# Substitutions in a nanobody designed against a Bacteroidota thioesterase

The starting design is a 118-residue nanobody directed at a thioesterase from unclassified Bacteroidota. All structures and binding outcomes here are computer predictions, judged by a model's score for the interface, and none is measured. Residues are numbered sequentially along each chain, not by an antibody scheme.

Target sequence, possibly a single domain: MFNPSSLVRRAARGDDRGDNDDASLNDDASLTKVCAESTPWPENASWYEDSWCELSRLKQVILDNMPITEHLQFSLFRDAAERLVATAPLEPNANHRQTAFGGSLSMLATIAGWAMTRLVLRERDYADASVVIQKSSIDYCGPVCGDLVMQCAWPSEEKRASFFDTLDRWGKARLPLRCTTAVADGQETVVFDGSYVALLR

Starting nanobody: QVQLVESGGGLVQAGGSLRLSCAASGSTFSKYYMGWYRQAPGKQRDFLAVILTDGVKIYADSVKGRFTISRDNAKNTAYLQMNSLKVEDTAVYYCAAQRDLSKRPDYWGQGTQVTVSS

Folding the sequences together gives this model.
């Protein structure tokens, strides 16, 4: 299932533009060191370390820029080039019926789409672009009775090519993404559609 | 602290079945997501399945429909039922426990060998 080449996407080495983006250089150096000093991995486990480092870094960016997301207690997982999965435990996100709170589901789906957009942007050295959600809708088709689990499929090559063509040409582009619940029986109980906008500086 | 011990591996004919168990020592088992991974010689470690604290299951596409993950919090044990085994399923199978799916697992078992013969 996991495709090592799809999971192992190393961050582009930083700019040498003197006074540009201390945060970018600081983040890269700090996160790289922490990941390298983590628990030892078995031989041929480089995709595990690269994937976990990438997602830990992305999670920290989300927490730093959108502090309310800490209250979800969310996690990110990437299964090769197939999908990004965002999870959160039920307990802090439960409603009075012991099912998942719709607001938590919406926030988690928003995060999943945002994170997917950031991963896509890294393909072409646009890691510094700003990303905001412009429009979204969510359908609650059934209750979520356990942990909150949202998945976002990797956008097709055609969709990514169109996105980058527009971004290259106009410095602004939209990426429509769909996030759905991942449940054991395959039935989708929540469907989220979001339009994410990337803006070059 | 959590220690994980896998069992149930062995030699099996193609098309056969095996059930792996992962026994955890520690009072915090119910707070961990439990996962199964495998690694064939010379290859990278592959994700197979994870079961969340409330029983929600996520599978790799390569094993969906053939493998079933489960957990018994009362016994501090996670399971992997493997059906319709193929020669390419030959690997060392590892149990893992983690609290944050965006980070590497907090604990790994030592692994159990599964060998599928034609």
């Amino acid at each position: 299932m996991f495709n090592p080449s799809s999971l192992v996407r190393r961050a582009a080495r930083g700019d040498d533009r003197g006074d540009n983006d201390d945060a970018s250089l600081n983040d890269d150096a700090s996160l790289t060191k922490v990941c390298a000093e983590s628990t030892p991995w078995p031989e041929n486990a480089s995709w595990y370390e690269d994937s976990w480092c990438e997602l830990s870094r992305l999670k920290q960016v989300i927490l730093d820029n959108m502090p309310i997301t800490e209250h979800l207690q969310f996690s990110l997982f990437r299964d090769a080039a197939e999908r990004l999965v965002a999870t959160a435990p039920l307990e802090p996100n439960a409603n009075h019926r012991q099912t998942a709170f719709g607001g938590s589901l919406s926030m988690l789906a928003t995060i999943a789409g945002w994170a997917m957009t950031r991963l896509v942007l890294r393909e072409r050295d646009y890691a510094d672009a700003s990303v905001v959600i412009q429009k979204s809708s969510i359908d609650y088709c059934g209750p979520v009775c356990g942990d909150l689990v949202m998945q976002c499929a990797w956008p097709s090559e055609e969709k990514r090519a169109s996105f980058f063509d527009t971004l290259d040409r106009w410095g602004k582009a939209r990426l429509p993404l769909r996030c759905t619940t991942a449940v054991a029986d395959g039935q989708e109980t929540v469907v989220f559609d979001g339009s994410y906008v990337a803006l070059l500086r | 602290q959590v220690q994980l011990v896998e069992s149930g591996g062995g030699l099996v004919q193609a098309g056969g079945s095996l059930r792996l168990s992962c026994a955890a020592s520690g009072s915090t088992f119910s707070k961990y997501y439990m996962g199964w991974y495998r690694q064939a010689p010379g290859k990278q470690r592959d994700f197979l399945a994870v079961i969340l604290t409330d029983g929600v299951k996520i599978y790799a596409d390569s094993v969906k429909g053939r493998f079933t993950i489960s957990r018994d919090n009362a016994k501090n044990t996670a399971y992997l039922q493997m059906n319709s085994l193929k020669v390419e399923d030959t690997a060392v199978y590892y149990c893992a426990a983690q609290r944050d799916l965006s980070k590497r697992p907090d604990y790994w078992g030592q692994g159990t060998q599964v060998t599928v013969s034609s």

The nanobody's CDR3 lies across a target helix and strand. Its Asp100 forms a salt bridge with target Lys59, Leu101 and Ser102 hydrogen-bond to target Ser75 and Leu76, and Arg104 reaches target Thr39, Trp41 and Trp52. In CDR2, Thr53 and Asp54 meet target Asp147, while framework Phe47 rests on target Phe77. Each step modifies the current lead, the best design so far, and is compared with it.

## Step 1. Position 98

Changing binder glutamine 98 to glutamate is inferior by the score. Gln98 has no steady target contact, yet the variant cannot be placed reliably. Lost contacts do not explain this, though the new charge may disturb CDR3.

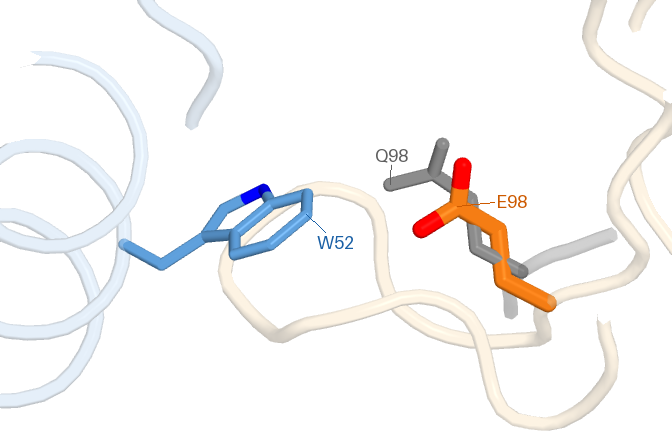
Glutamine 98 to glutamate with target Trp52, showing the old side chain in gray, the new in orange and the target in blue. Throughout, dashed lines are the polar contacts of just the one model drawn; some don't hold up in repeat predictions, and the text doesn't count them.

## Step 2. Positions 33 and 102

Changing binder tyrosine 33 to glutamine and serine 102 to asparagine gives a far inferior score. Tyr33 only grazes target Thr87 and Asp147, whereas Ser102 hydrogen-bonds to target Ser56 and Leu76. The variant's pose is uncertain, and neither substitution can be blamed alone.

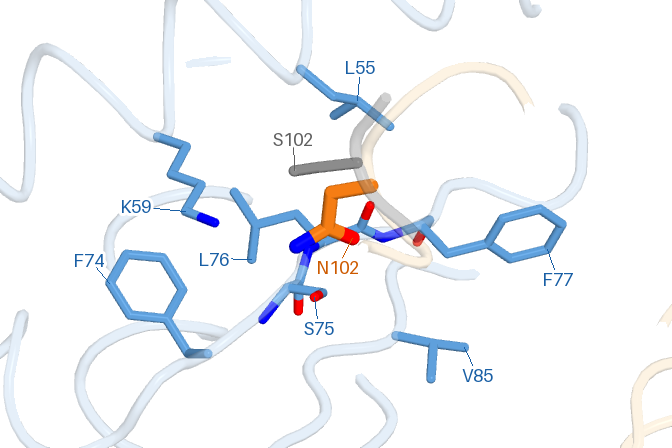
Serine 102 to asparagine, overlaid on the earlier pose, with target Leu55, Lys59, Ser75 and Leu76.

## Step 3. Position 52

Binder leucine 52 to phenylalanine leaves the score about level, so the lead stands. The larger CDR2 side chain packs against target Thr87 and Val149, which leucine only brushes. As the pose shifts, binder Asp61 gains a salt bridge to target Arg83, but binder Thr53 loses its hydrogen bond to target Asp147. These changes may cancel.

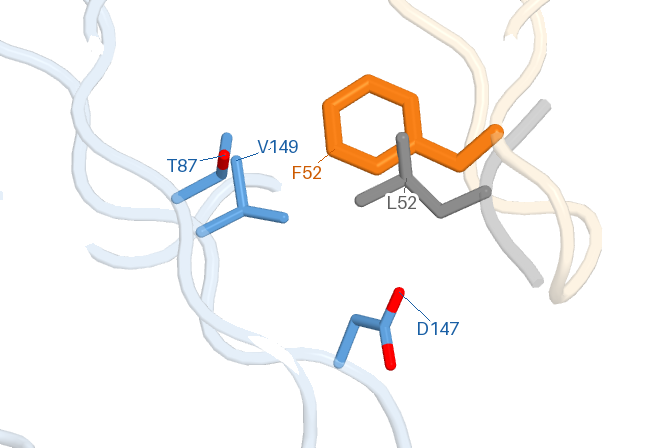
Leucine 52 to phenylalanine with target Thr87, Asp147 and Val149.

## Step 4. Positions 100 and 103

With binder aspartate 100 to glutamate and lysine 103 to histidine, the design is inferior by the score. Asp100 holds target Lys59 and Ser75, while Lys103 is peripheral. No dependable pose emerges, and the two effects cannot be separated.

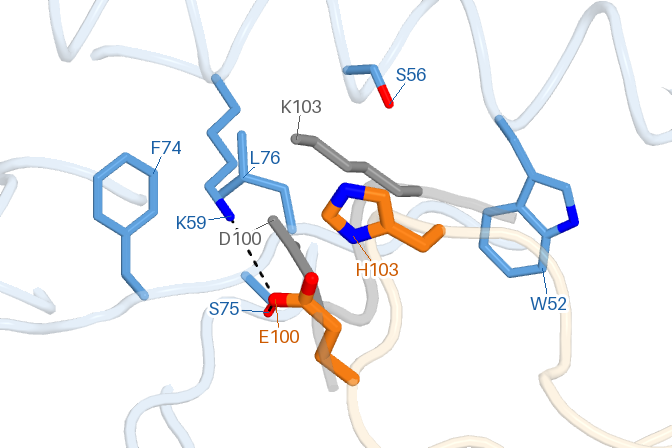
Aspartate 100 to glutamate and lysine 103 to histidine with target Trp52, Ser56, Lys59 and Ser75.

## Step 5. Position 104

Binder arginine 104 to asparagine scores as inferior. Arginine hydrogen-bonds to the backbone of target Cys35 and Thr39 and lies against target Trp41, Glu49 and Trp52. The variant has no well-defined placement, probably because short, neutral asparagine cannot span this aromatic and acidic patch.

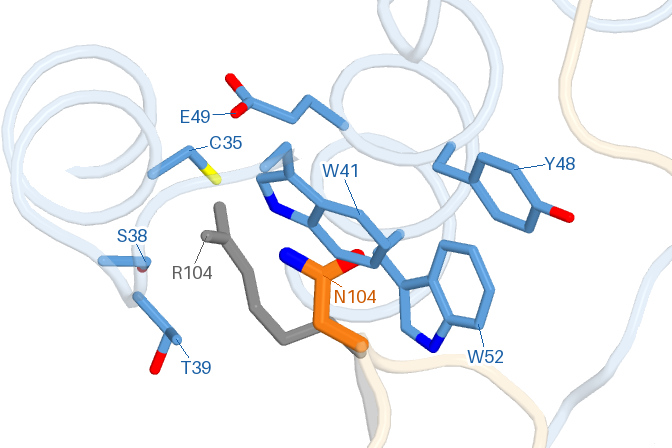
Arginine 104 to asparagine, overlaid on the earlier pose, with target Cys35, Thr39, Trp41, Glu49 and Trp52.

## Step 6. Positions 52 and 99

Binder leucine 52 to phenylalanine, together with arginine 99 to leucine, makes no clear difference to the score. The contact trade of step 3 recurs, and position 99 merely loses a glancing contact with target Ser75. Arg99 appears to contribute little here. Neither substitution is kept.

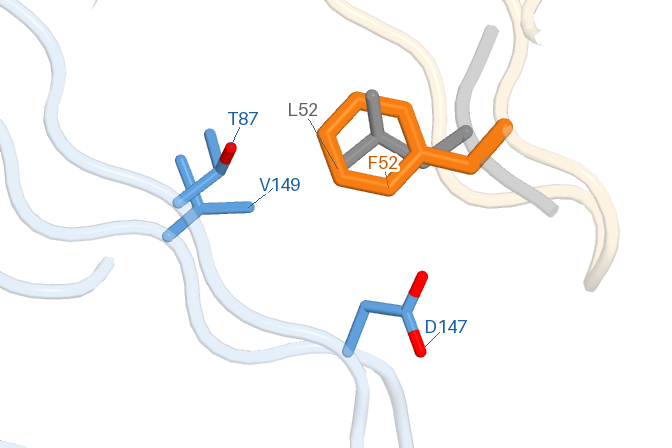
Leucine 52 to phenylalanine with target Thr87, Asp147 and Val149.

## Step 7. Position 102

Binder serine 102 to phenylalanine is far inferior by the score, with no trustworthy pose. Serine sits between the target helix carrying Leu55 and Ser56 and the strand carrying Leu76. An aromatic ring is probably too bulky to allow the backbone hydrogen bonds there.

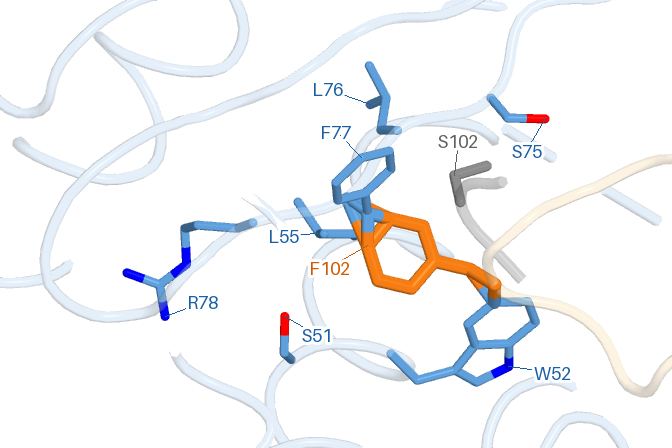
Serine 102 to phenylalanine with target Trp52, Leu55, Leu76 and Phe77.

## Step 8. Positions 57 and 102

Changing binder lysine 57 to threonine and serine 102 to asparagine is superior by the score, and the pair becomes the current lead. Lys57 has no stable contact, but Thr57 makes a backbone hydrogen bond to target Arg83. Asn102 hydrogen-bonds to target Ser56 and Leu76 and packs against target Lys59 and Ser75. In the shifted pose, binder Tyr33 bonds to target Thr87, while binder Arg104 and Pro105 leave target Trp52.

Credit cannot be divided. Since Asn102 is tolerated here, Gln33 may have caused the drop in step 2, unless Thr57 is compensating.

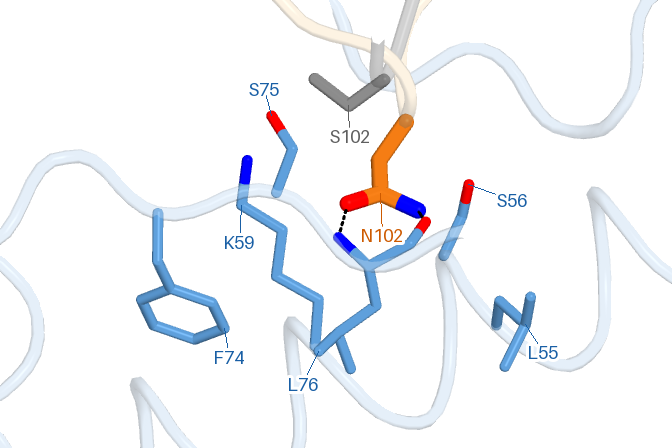
Serine 102 to asparagine with target Ser56, Lys59, Ser75 and Leu76.

## Step 9. Position 54

Binder aspartate 54 to asparagine gives a far superior score and is carried forward. In the preceding lead, Asp54 only skims target Asp147, Val149, Ala182 and Ala184. Asn54 packs on Val149 and hydrogen-bonds to the Ala182 backbone, although binder Trp108 leaves target Trp41 as the pose moves. The amide probably helps by removing repulsion from target Asp147 and supplying a hydrogen-bond donor at nearly the same size.

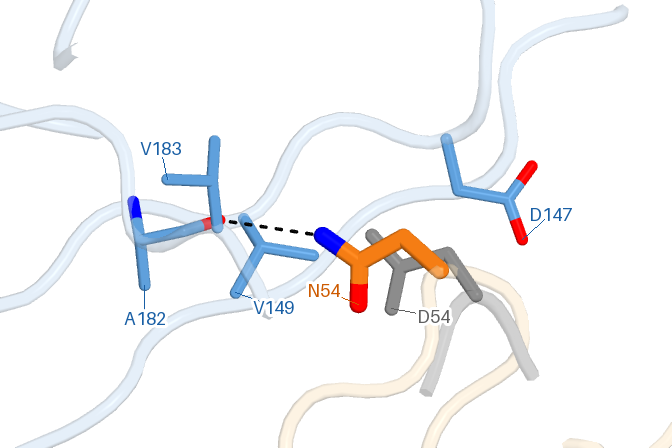
Aspartate 54 to asparagine with target Asp147, Val149 and Ala182.

## Step 10. Positions 101 and 103

The score is inferior for binder leucine 101 to phenylalanine with lysine 103 to leucine. Phe101 keeps the backbone bond to target Ser75 and packs on target Trp52 and Phe77, but loses a backbone bond to Trp52. Position 103 stays marginal. Binder Tyr33 and Leu52 replace Phe47 against target Phe77, which suggests crowding by the new ring, though its effect is not isolated.

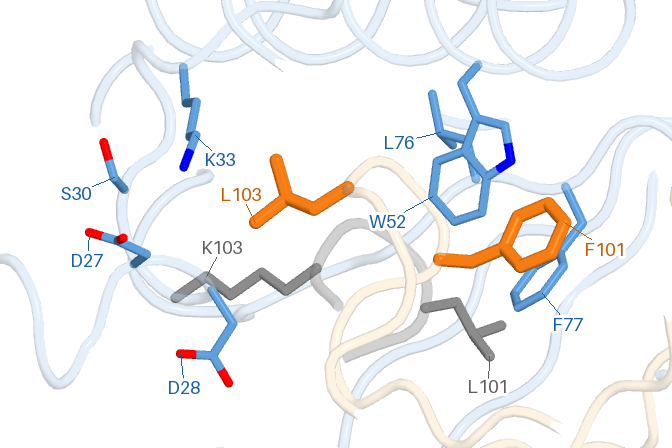
Leucine 101 to phenylalanine and lysine 103 to leucine with target Trp52, Leu76 and Phe77.

## Step 11. Position 33

Binder tyrosine 33 to phenylalanine is roughly equal by the score and is not adopted. Packing on target Thr87 replaces the hydrogen bond to it. The hydroxyl of this CDR1 residue therefore seems dispensable when the ring remains.

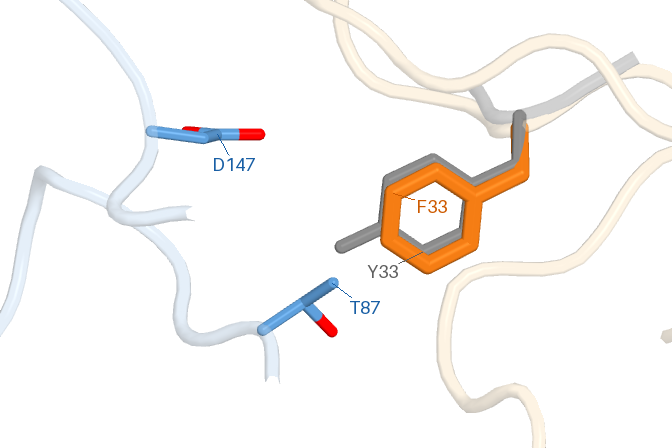
Tyrosine 33 to phenylalanine with target Thr87 and Asp147.

## Step 12. Position 100

On its own, binder aspartate 100 to glutamate is inferior by the score. The salt bridge to target Lys59 survives, but the hydrogen bond to target Ser75 does not. The extra methylene apparently prevents one carboxylate from serving both partners, which may also have contributed in step 4.

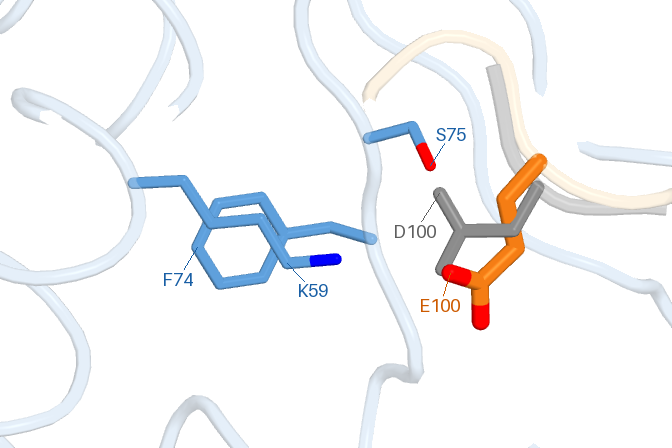
Aspartate 100 to glutamate with target Lys59 and Ser75.

## Step 13. Positions 57 and 101

Binder threonine 57 to leucine with leucine 101 to valine scores as far inferior. Leu57 retains the backbone bond to target Arg83. Val101 still touches target Phe77 but loses its backbone bonds to target Trp52 and Ser75, and binder Phe47 also leaves Phe77. These losses suggest that branching near the backbone fits poorly at 101, although Leu57 may share responsibility.

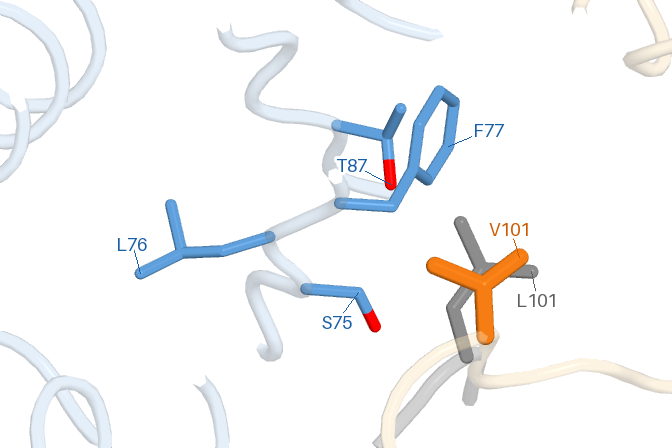
Leucine 101 to valine with target Ser75, Leu76 and Phe77.

## Step 14. Positions 57 and 100

Changing binder threonine 57 to valine and aspartate 100 to tyrosine yields a far inferior design by the score. Val57 loses the bond to target Arg83, and Tyr100 gives up both the Lys59 salt bridge and the Ser75 hydrogen bond on the target. The pose shifts, and a new salt bridge from binder Arg99 to target Asp147 does not compensate. Either substitution could contribute.

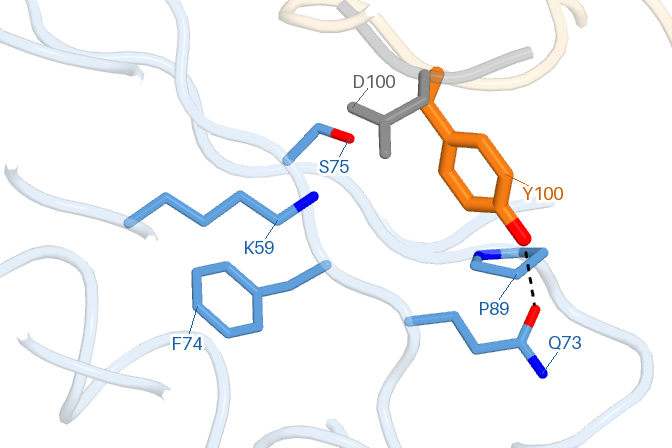
Aspartate 100 to tyrosine with target Lys59, Gln73, Ser75 and Pro89.

## Step 15. Position 102

Binder asparagine 102 to threonine is superior by the score and becomes the current lead. Threonine keeps a hydrogen bond to the target Leu76 backbone, adds backbone bonds to Leu76 and Ser56, and packs on Leu55 and Lys59. Its compact hydroxyl and methyl groups plausibly suit this narrow site. With the shift in pose, binder Arg45 and Trp108 meet target Trp41 and binder Arg104 regains target Trp52. The gain comes despite binder Lys64 losing salt bridges to target Asp79 and Glu82.

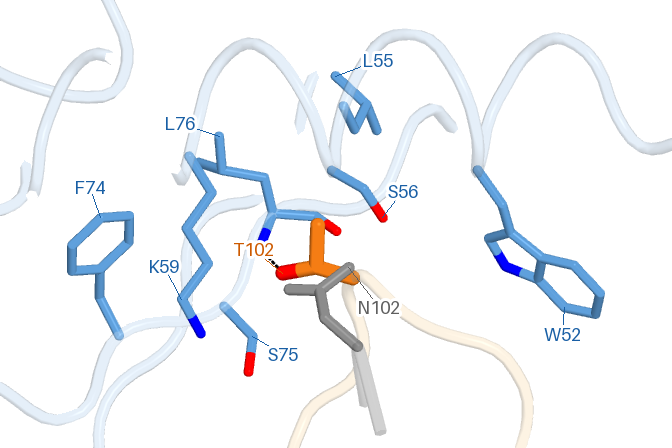
Asparagine 102 to threonine with target Leu55, Ser56, Lys59 and Leu76.

## Step 16. Position 101

Binder leucine 101 to proline is far inferior by the score. Proline packs on target Ser75 and Phe77, but the backbone bond to Ser75 disappears. Neighboring binder Thr102 loses its contact with target Leu55 and a bond to Leu76. Proline's rigid ring and missing amide hydrogen probably disrupt the loop's fit along the strand.

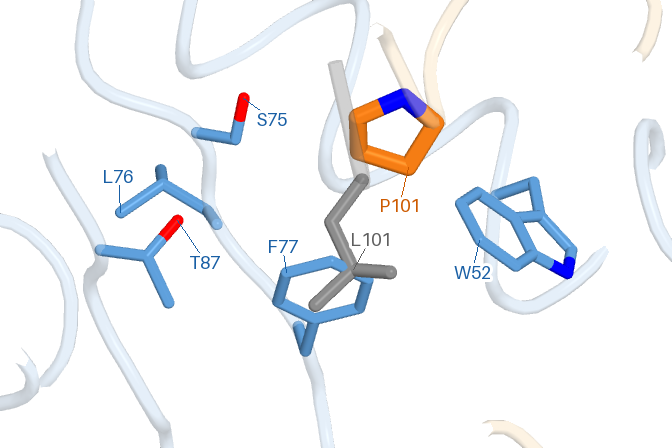
Leucine 101 to proline with target Ser75, Leu76 and Phe77.

## The resulting design and the target's preferences

The best design is the lead from step 15, with Asn54, Thr57 and Thr102 replacing the original residues. It is far superior to the start by the score, and its interface is predicted with confidence.

Final nanobody: QVQLVESGGGLVQAGGSLRLSCAASGSTFSKYYMGWYRQAPGKQRDFLAVILTNGVTIYADSVKGRFTISRDNAKNTAYLQMNSLKVEDTAVYYCAAQRDLTKRPDYWGQGTQVTVSS

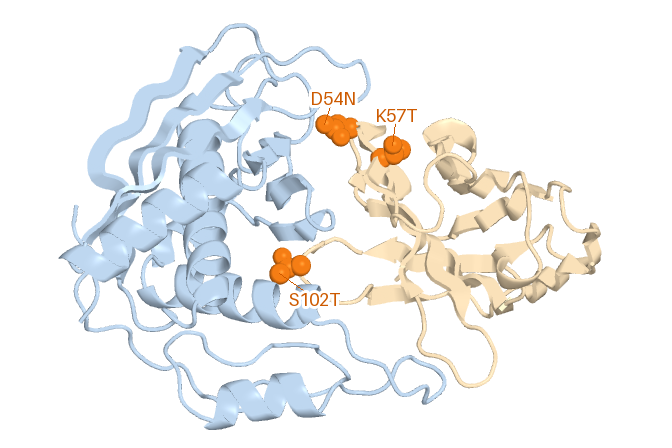
The final complex, with the target in pale blue, the binder in pale orange and side chains that differ from the start as orange spheres.

The predictions favor a CDR3 fitted closely to the target's helix and strand. They prefer aspartate at binder position 100, reaching both target Lys59 and Ser75, and leucine at 101, against target Phe77. Position 102 suits a small polar residue, with threonine the best tried, and 104 suits a long arginine beside target Thr39, Trp41 and Trp52.

In CDR2, the predictions favor neutral asparagine at 54, near target Asp147, Val149 and Ala182. Threonine at 57 is retained, but its separate value is unproven. Either tyrosine or phenylalanine serves at binder 33, and binder Phe47 stays on target Phe77. For predicted binding, the choices to avoid are acidic residues at 54 or 98, a longer side chain at 100, proline at 101, a bulky ring at 102 and a short neutral residue at 104.